Student: An aspartate on a helix of this target, a DUF6894 domain-containing protein from Mesorhizobium sp., meets both a leucine and an arginine of an antibody Fv. What surrounds it?

The target sequence is MRFFFDLVQDGVLSADDTGLDFGTAEAAKAEAARTVLEVAADLFHNPFRSLAIQLRDPSGRMIHIAELRFYARDMP

The starting Fv, numbered sequentially along each chain, is VH: QVQLVQSGSEVKKPGASVTVSCKASGYNVPSALVHWVRQAPGQGLEWIGWILKYWGITNYGQKFEDRVSMTRETSISTAYMELRSLRSDDTAVYYCLTTYRRYSRLFAYWGQGTLVTVSS VL: DIQMTQSPSTLSASVGDRVTITCRASQTVSIYLAWYQQKPGKAPNILIYKASNLMNGVPARFSGGGSGTEFTLTISGLQPDDFATYYCQQYYGKTSTFGQGTKVEIK

Predicted starting complex, target first:
């Protein structure tokens, strides 16, 4: 089955028009979780408040969201 | 087995542009980065930038920001680097390098290099 | 940009020696430092990432240390195969940068 991994960074969507094949939806969800964590590490020099993978199934329906939220501030 | 195959060597005149391609096989990791690194004859390594090829998100070195474009075609698993307004000091071997993480390990694979010669 | 300075620029050593190459950053790069080996006519290989983590397949005689602005690559028991140029690379800042390289000559 082909699943699509849309990336959302602070509300800005980068759509996945190609997709990736998995044997199960559960394998695709696991990859979405791994992917959001790995992309977050590569983006640390341009901080984000929200980063997500929105997983779409072959019918184009969103079935899963893997989201990170980051908060940081100086203390007085 | 991971393989990166780059396009062949090129000879260019100053002011022209060059595009080097890097076709990947043997891995399927959306978070993989494709880096571009060059080496002038007899000189050290110079980082140009990277692309998250799955979404086309790029990060360029400041030296190259105005002259480089990194793109990709995911349907053929190929990354591209275009360098514009070439000068003789752009003569170098250009490498693509794919990196990704799995099981807390880093994996890295190099293309064979592409010689770009810029001469008048 | 963060400048990376390697020392020495060239070193000569005998098989079996313990050699150390240092890399200094112009500002902190935390632990985001890699070491590369390059032999003539070949693409470089990454030996070490995150200052001290060996890439899979890299011999145990290679080790990395340091953090912040000072880093070392150590080869314990130098072998003929270790004749090469070694580069450090920071990947902490937006623009990654390499050191100028250290050529290791084996006698």
């Amino acid at each position: 089955m082909r699943f699509f991994f849309d990336l959302v960074q602070d509300g800005v969507l980068s759509a996945d028009d190609t997709g990736l094949d998995f044997g199960t939806a559960e394998a695709a969800k696991a990859e979405a979780a791994r992917t959001v964590l790995e992309v977050a590490a590569d983006l640390f020099h341009n901080p984000f408040r929200s980063l997500a993978i929105q997983l779409r199934d072959p019918s184009g329906r969103m079935i899963h969201i893997a989201e990170l939220r980051f908060y940081a501030r100086d203390m007085p | 087995q991971v393989q990166l195959v780059q396009s062949g060597s090129e000879v260019k005149k100053p002011g022209a542009s060059v595009t080097v391609s890097c076709k990947a096989s043997g891995y399927n990791v959306p978070s993989a980065l494709v880096h571009w690194v060059r080496q002038a004859p007899g000189q050290g390594l110079e980082w140009i930038g990277w692309i998250l090829k799955y979404w086309g998100i790029t990060n360029y070195g400041q030296k190259f920001e105005d002259r480089v474009s990194m793109t990709r075609e995911t349907s053929i698993s190929t990354a591209y680097m275009e360098l514009r307004s070439l000068r003789s000091d752009d003569t170098a071997v250009y490498y693509c390098l794919t990196t990704y993480r799995r099981y807390s390990r880093l994996f890295a694979y190099w293309g064979q290099g592409t010689l770009v010669t810029v001469s008048s | 940009d963060i400048q990376m300075t390697q020392s020495p620029s060239t070193l000569s050593a005998s098989v079996g020696d313990r050699v150390t190459i240092t890399c200094r950053a112009s500002q902190t790069v935390s632990i985001y430092l890699a070491w590369y080996q390059q032999k003539p006519g070949k693409a470089p290989n990454i030996l070490i990432y995150k200052a001290s983590n060996l890439m899979n397949g890299v011999p145990a005689r290679f080790s990395g240390g340091g953090s912040g602005t000072e880093f070392t690559l150590t080869i314990s028991g130098l072998q003929p195969d270790d004749f090469a140029t070694y580069y450090c690379q920071q990947y902490y800042g937006k623009t990654s940068t390499f050191g100028q390289g250290t050529k290791v000559e084996i006698k």

Tutor: That is target D42, which shares its helix with E31, R34 and E38. Heavy-chain R101 pairs with D42, and heavy-chain R102 with both glutamates. Nearby, heavy-chain Y54 and W55 reach the target's strands and a loop. Every structure and outcome here is computed, with nothing measured.

Student: Take heavy-chain L33S with light-chain Y91V+K94Y. L33 rests against target D42, K94 against target H45, and Y91 has no stable contact.

Tutor: Predicted binding is weaker, so the start remains the incumbent, our best so far. Y94 reaches target H45 and N46, but S33 only grazes D42. Heavy-chain R101 loses its salt bridge, though heavy-chain R105 gains a hydrogen bond to D42's backbone. Poorer contact around D42 may be the cost, but no mutation is isolated.

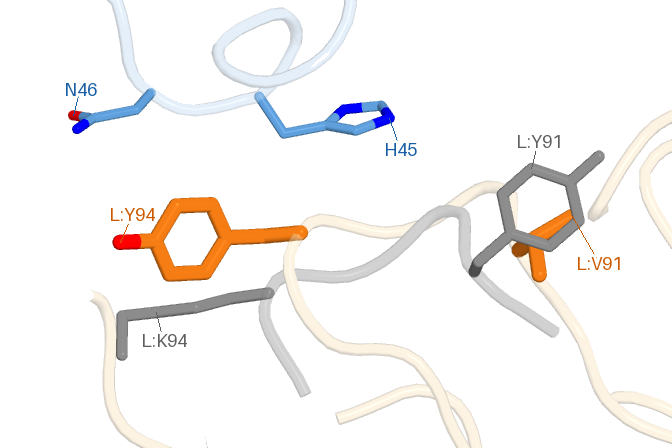
Light-chain K94Y and Y91V with target H45 and N46, showing old side chains in gray, new ones in orange and target residues in blue. The close-ups each come from a single predicted structure, whose polar contacts are dashed; the discussion ignores those that don't recur across predictions.

Student: What about heavy-chain S31A+L33I+N59K? S31 hydrogen-bonds to target E38, L33 lies against D42, and N59 makes no lasting contact.

Tutor: This design has weaker predicted binding. Alanine lacks the hydroxyl for E38, I33 only brushes D42, and K59 finds no partner. Either loss could outweigh the packing gained elsewhere, on target L20 and H45.

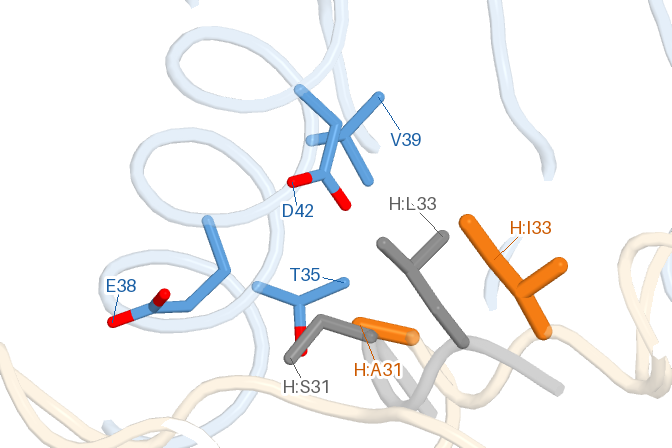
Heavy-chain S31A and L33I with target T35, E38, V39 and D42.

Student: And heavy-chain V29P, in CDR-H1? The valine has no consistent contact with the target.

Tutor: Predicted binding is stronger, making this the incumbent. P29 just skims target E31, and heavy-chain N28 leaves target L20, so contacts don't explain the gain. Proline's ring may hold the loop in a useful shape.

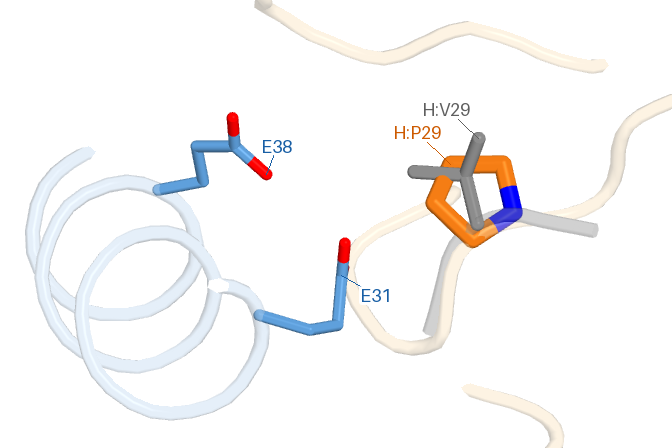
Heavy-chain V29P with target E31 and E38.

Student: Suppose that proline, lightly touching target E31, changes again through heavy-chain P29R.

Tutor: Predicted binding weakens. R29 forms a salt bridge with E31, but heavy-chain R102 loses its own, and R29 sits near the positive target R34. It seems to trade one ion pair for another while adding repulsion and giving up proline's rigidity.

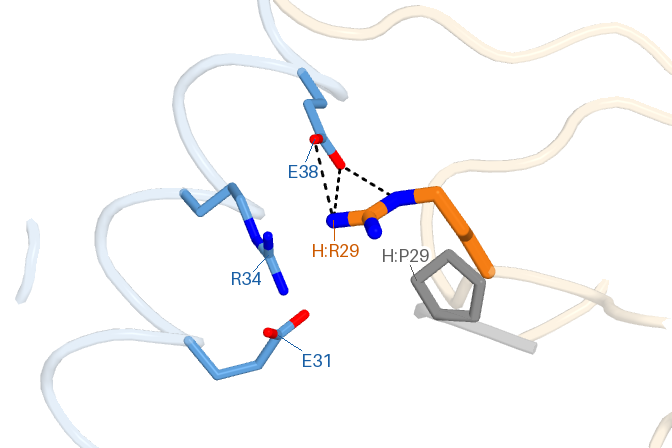
Heavy-chain P29R with target E31, R34 and E38.

Student: Next door, heavy-chain P30 packs against target L20. What does P30N do?

Tutor: Predicted binding is essentially unchanged, so P30 stays. N30 grazes target F5, L20, E31 and T35, while heavy-chain Y54 gains hydrogen bonds to the target loop. A small polar side chain probably gets little from this partly greasy patch.

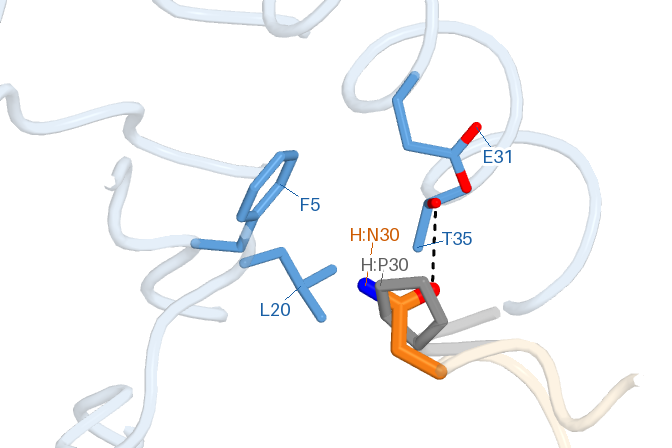
Heavy-chain P30N with target F5, L20, E31 and T35.

Student: How about heavy-chain L33G alone, at the leucine against target D42?

Tutor: Predicted binding is much weaker. Glycine makes no stable contact, and no other contact changes. Leucine likely fills the space beside D42, which fits the poor reach of serine and isoleucine earlier. Glycine may also loosen the backbone.

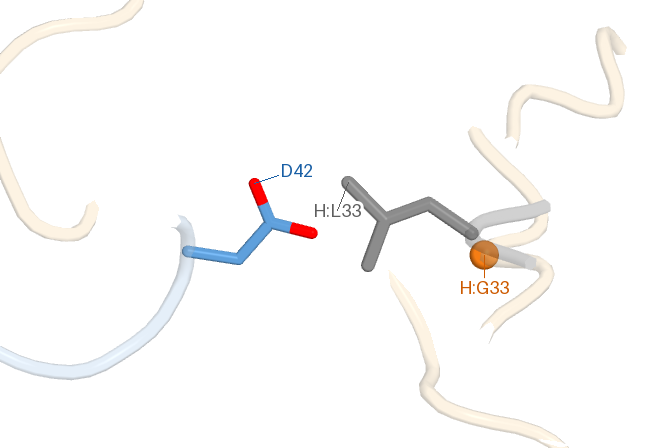
Heavy-chain L33G with target D42.

Student: Light-chain S96, in CDR-L3, has no regular target partner. What happens with S96Y?

Tutor: It gives stronger predicted binding and becomes the incumbent. Y96 packs against target D42 and hydrogen-bonds to it. Tyrosine apparently carries a hydroxyl across a gap that serine cannot span.

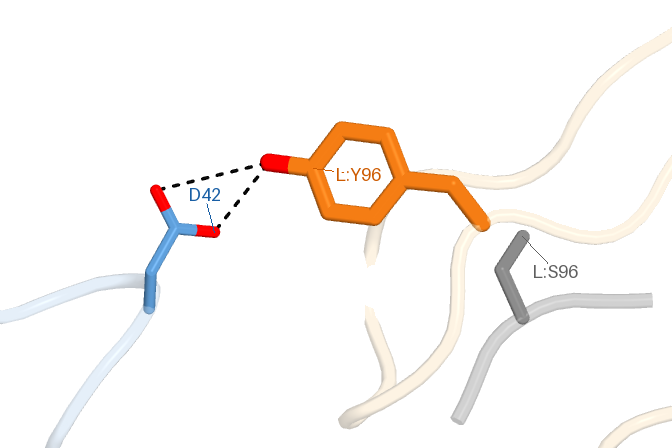
Light-chain S96Y with target D42.

Student: Heavy-chain K53, in CDR-H2, also lacks a lasting contact. What about K53T?

Tutor: Predicted binding holds about level, and the incumbent stays. T53 doesn't engage the target either. Heavy-chain Y54 gains hydrogen bonds while heavy-chain W55 and light-chain Y96 lose some packing, so the shifts may cancel.

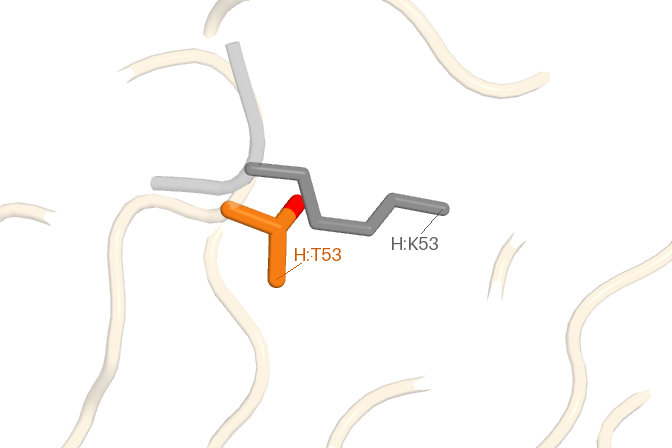
Heavy-chain K53T, with no target residue close enough to draw.

Student: And heavy-chain Y27F, where the tyrosine only brushes target E31?

Tutor: There is little change in predicted binding, and Y27 is kept. F27 brushes target L20 instead. The hydroxyl seems to matter little at this edge.

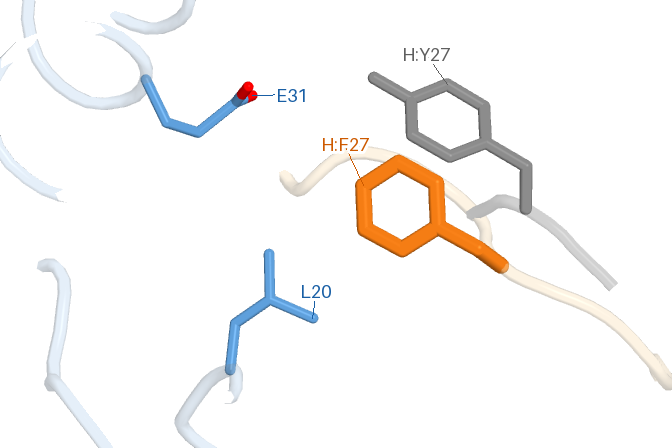
Heavy-chain Y27F with target L20 and E31.

Student: Heavy-chain R101 packs against target A41 and forms a salt bridge with D42. How does R101W fare?

Tutor: Predicted binding is about the same, so arginine stays. W101 hydrogen-bonds to D42, while light-chain Y96 loses its bond there and packing shifts around CDR-H2. The indole NH suggests that a neutral donor can stand in for the charge.

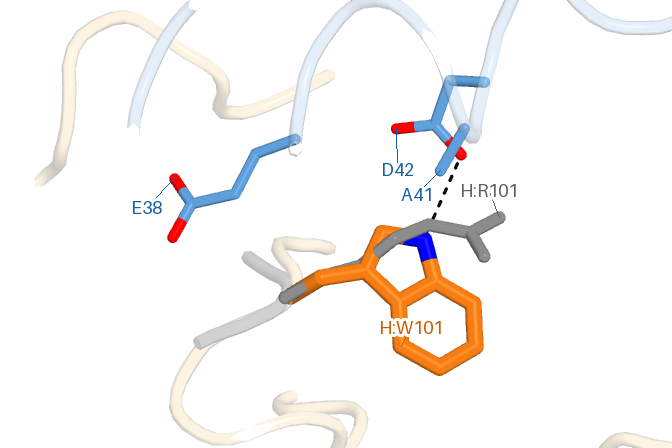
Heavy-chain R101W with target E38, A41 and D42.

Student: Then heavy-chain R101F, replacing that same partner of target A41 and D42?

Tutor: Here predicted binding is weaker. F101 merely grazes target E38, and light-chain Y96 loses hold of D42. Unlike arginine and tryptophan, phenylalanine has no side-chain donor for the carboxylate, which plausibly explains the difference.

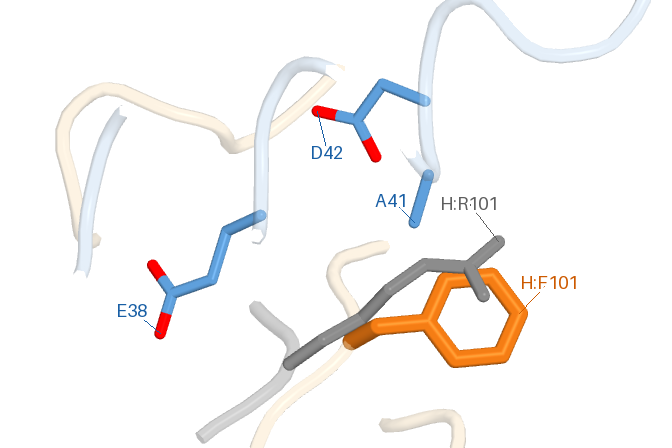
Heavy-chain R101F with target E38, A41 and D42.

Student: Consider heavy-chain Y27M+R101Y with light-chain G93D. Y27 skims target E31, R101 holds A41 and D42, and G93 has no stable contact.

Tutor: Predicted binding is far weaker. Y101 packs against target E38 and D42 without hydrogen-bonding, despite its hydroxyl. M27 finds no partner, and D93 brushes target H45. Light-chain K94 and Y96 lose their contacts too. Stripping D42 of polar partners may hurt, as may adding acid near an acidic surface, but the causes can't be separated.

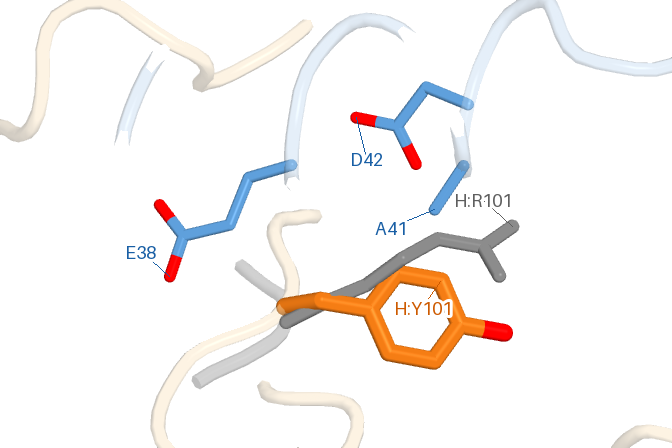
Heavy-chain R101Y with target E38, A41 and D42.

Student: What of heavy-chain P29L+Y103F with light-chain Y92W? P29 grazes target E31, Y103 grazes R34, and Y92 has no persistent contact.

Tutor: The result is much weaker predicted binding. L29 still grazes E31, F103 leaves R34, and W92 brushes target H45. The salt bridges from heavy-chain R101 to D42 and heavy-chain R102 to E38 disappear. Those indirect losses may be the cost, though which mutation causes them is unclear.

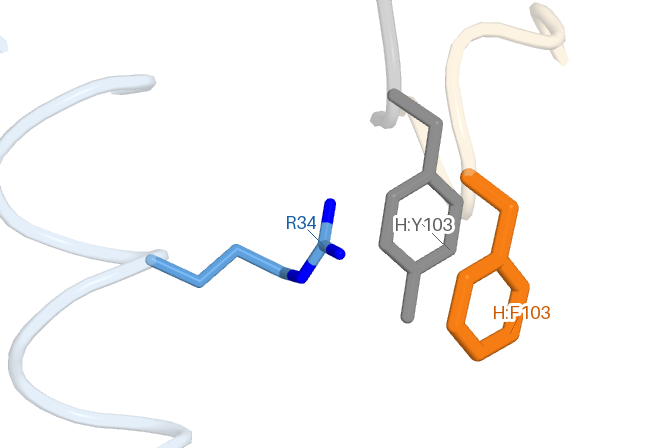
Heavy-chain Y103F with target R34.

Student: And heavy-chain P30M+K53T with light-chain M55Q? In the incumbent, P30 packs against target L20 and E31, while the other two have no stable contact.

Tutor: Predicted binding grows stronger, and this design takes over as incumbent. M30 packs against target F5, L20, E31 and T35, while T53 and Q55 stay out of contact. Heavy-chain Y54 gains hydrogen bonds to target D16 and G19's backbone, and heavy-chain W50 meets D42, though some packing is lost elsewhere. Methionine's flexible, nonpolar chain plausibly suits the patch, but this design alone can't assign credit.

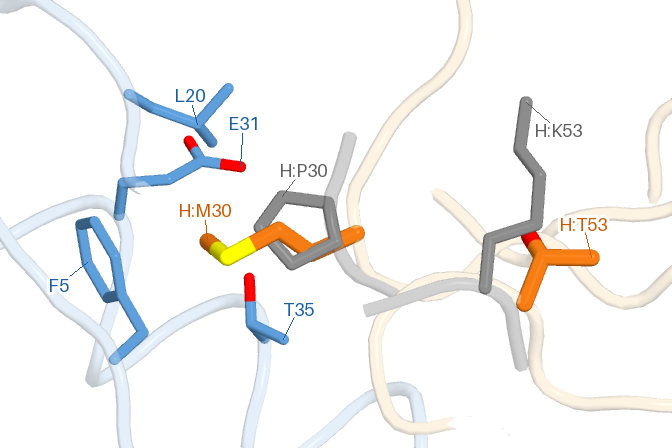
Heavy-chain P30M and K53T with target F5, L20, E31 and T35.

Student: What if heavy-chain M30P reverses only that methionine, now against target F5, L20, E31 and T35?

Tutor: Predicted binding becomes weaker, so methionine does contribute and stays. Proline keeps F5 and E31 but loses L20 and T35, and heavy-chain Y54 loses its hydrogen bonds and its packing against L20. Methionine probably fills space that neither proline nor asparagine can.

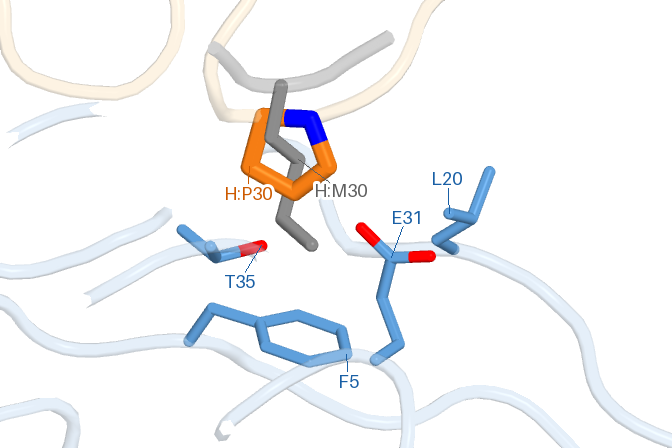
Heavy-chain M30P with target F5, L20, E31 and T35.

Student: Take heavy-chain Y54V+W55K with light-chain K94Y. Y54 touches target D16, G19 and L20. W55 hydrogen-bonds to target F5's backbone and packs against L7, S14, T35 and I53. K94 rests on target H45.

Tutor: Predicted binding is far weaker, and no reliable pose emerges, so new contacts can't be described. Removing both rings and putting a charge on a largely hydrophobic surface is the likely cause, although no mutation here is tested alone.

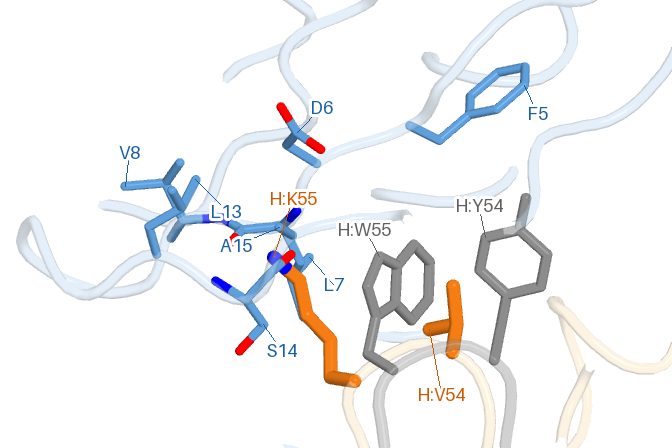
Heavy-chain W55K and Y54V, laid onto the earlier design's pose, with target F5, D6, L7, V8, L13, S14 and A15.

Student: What about light-chain G93S, where glycine just brushes target H45?

Tutor: Predicted binding stays much the same, and the incumbent stands. S93 has no lasting contact, and heavy-chain W50 loses its packing against target D42. This peripheral position seems to tolerate serine.

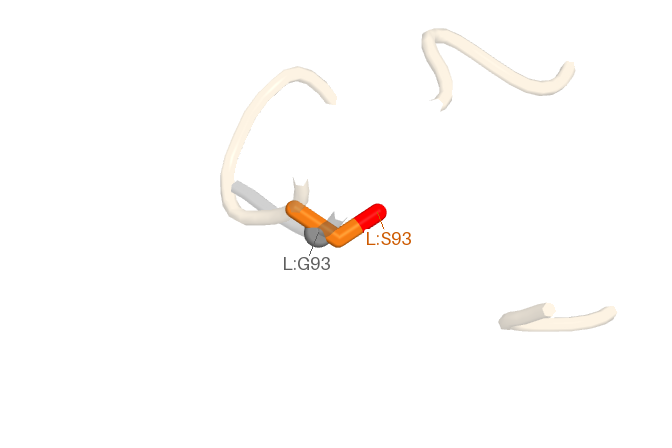
Light-chain G93S, with no target residue close enough to draw.

Student: Which design is best overall?

Tutor: The one carrying heavy-chain V29P+P30M+K53T and light-chain M55Q+S96Y. Its predicted binding is far stronger than the start's, and its interface is modelled with confidence.

Its sequence is VH: QVQLVQSGSEVKKPGASVTVSCKASGYNPMSALVHWVRQAPGQGLEWIGWILTYWGITNYGQKFEDRVSMTRETSISTAYMELRSLRSDDTAVYYCLTTYRRYSRLFAYWGQGTLVTVSS VL: DIQMTQSPSTLSASVGDRVTITCRASQTVSIYLAWYQQKPGKAPNILIYKASNLQNGVPARFSGGGSGTEFTLTISGLQPDDFATYYCQQYYGKTYTFGQGTKVEIK

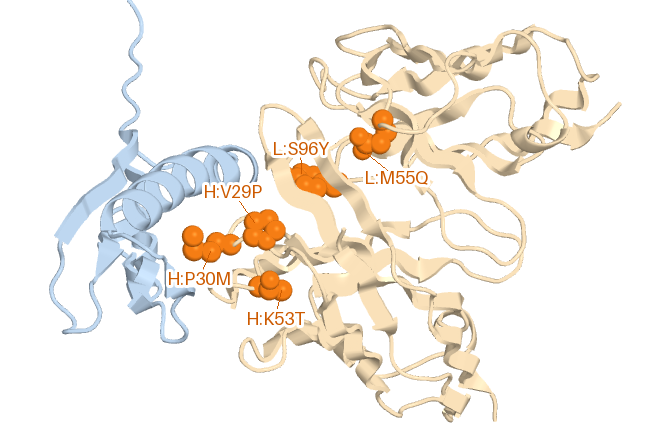
The whole final complex, with the target pale blue, the binder pale orange and side chains that differ from the start as orange spheres.

Student: So what does this target want from a binder?

Tutor: Around target D42, the predictions favor packing from heavy-chain L33 and polar partners: light-chain Y96, and arginine at heavy-chain 101, where tryptophan does about as well. Along the same helix, the favored design keeps heavy-chain S31's hydroxyl for target E38 and heavy-chain R102's charge for E31 and E38.

Toward the strands, they favor methionine at heavy-chain 30 against target F5 and L20, with proline before it. Heavy-chain Y54 and W55 appear to anchor that side, combining broad rings with hydrogen bonds.

They disfavor glycine at heavy-chain 33, phenylalanine at heavy-chain 101, another arginine near target R34 at heavy-chain 29 and, less certainly, replacing the Y54 and W55 rings. A new contact is worth little if it displaces one the binder already has.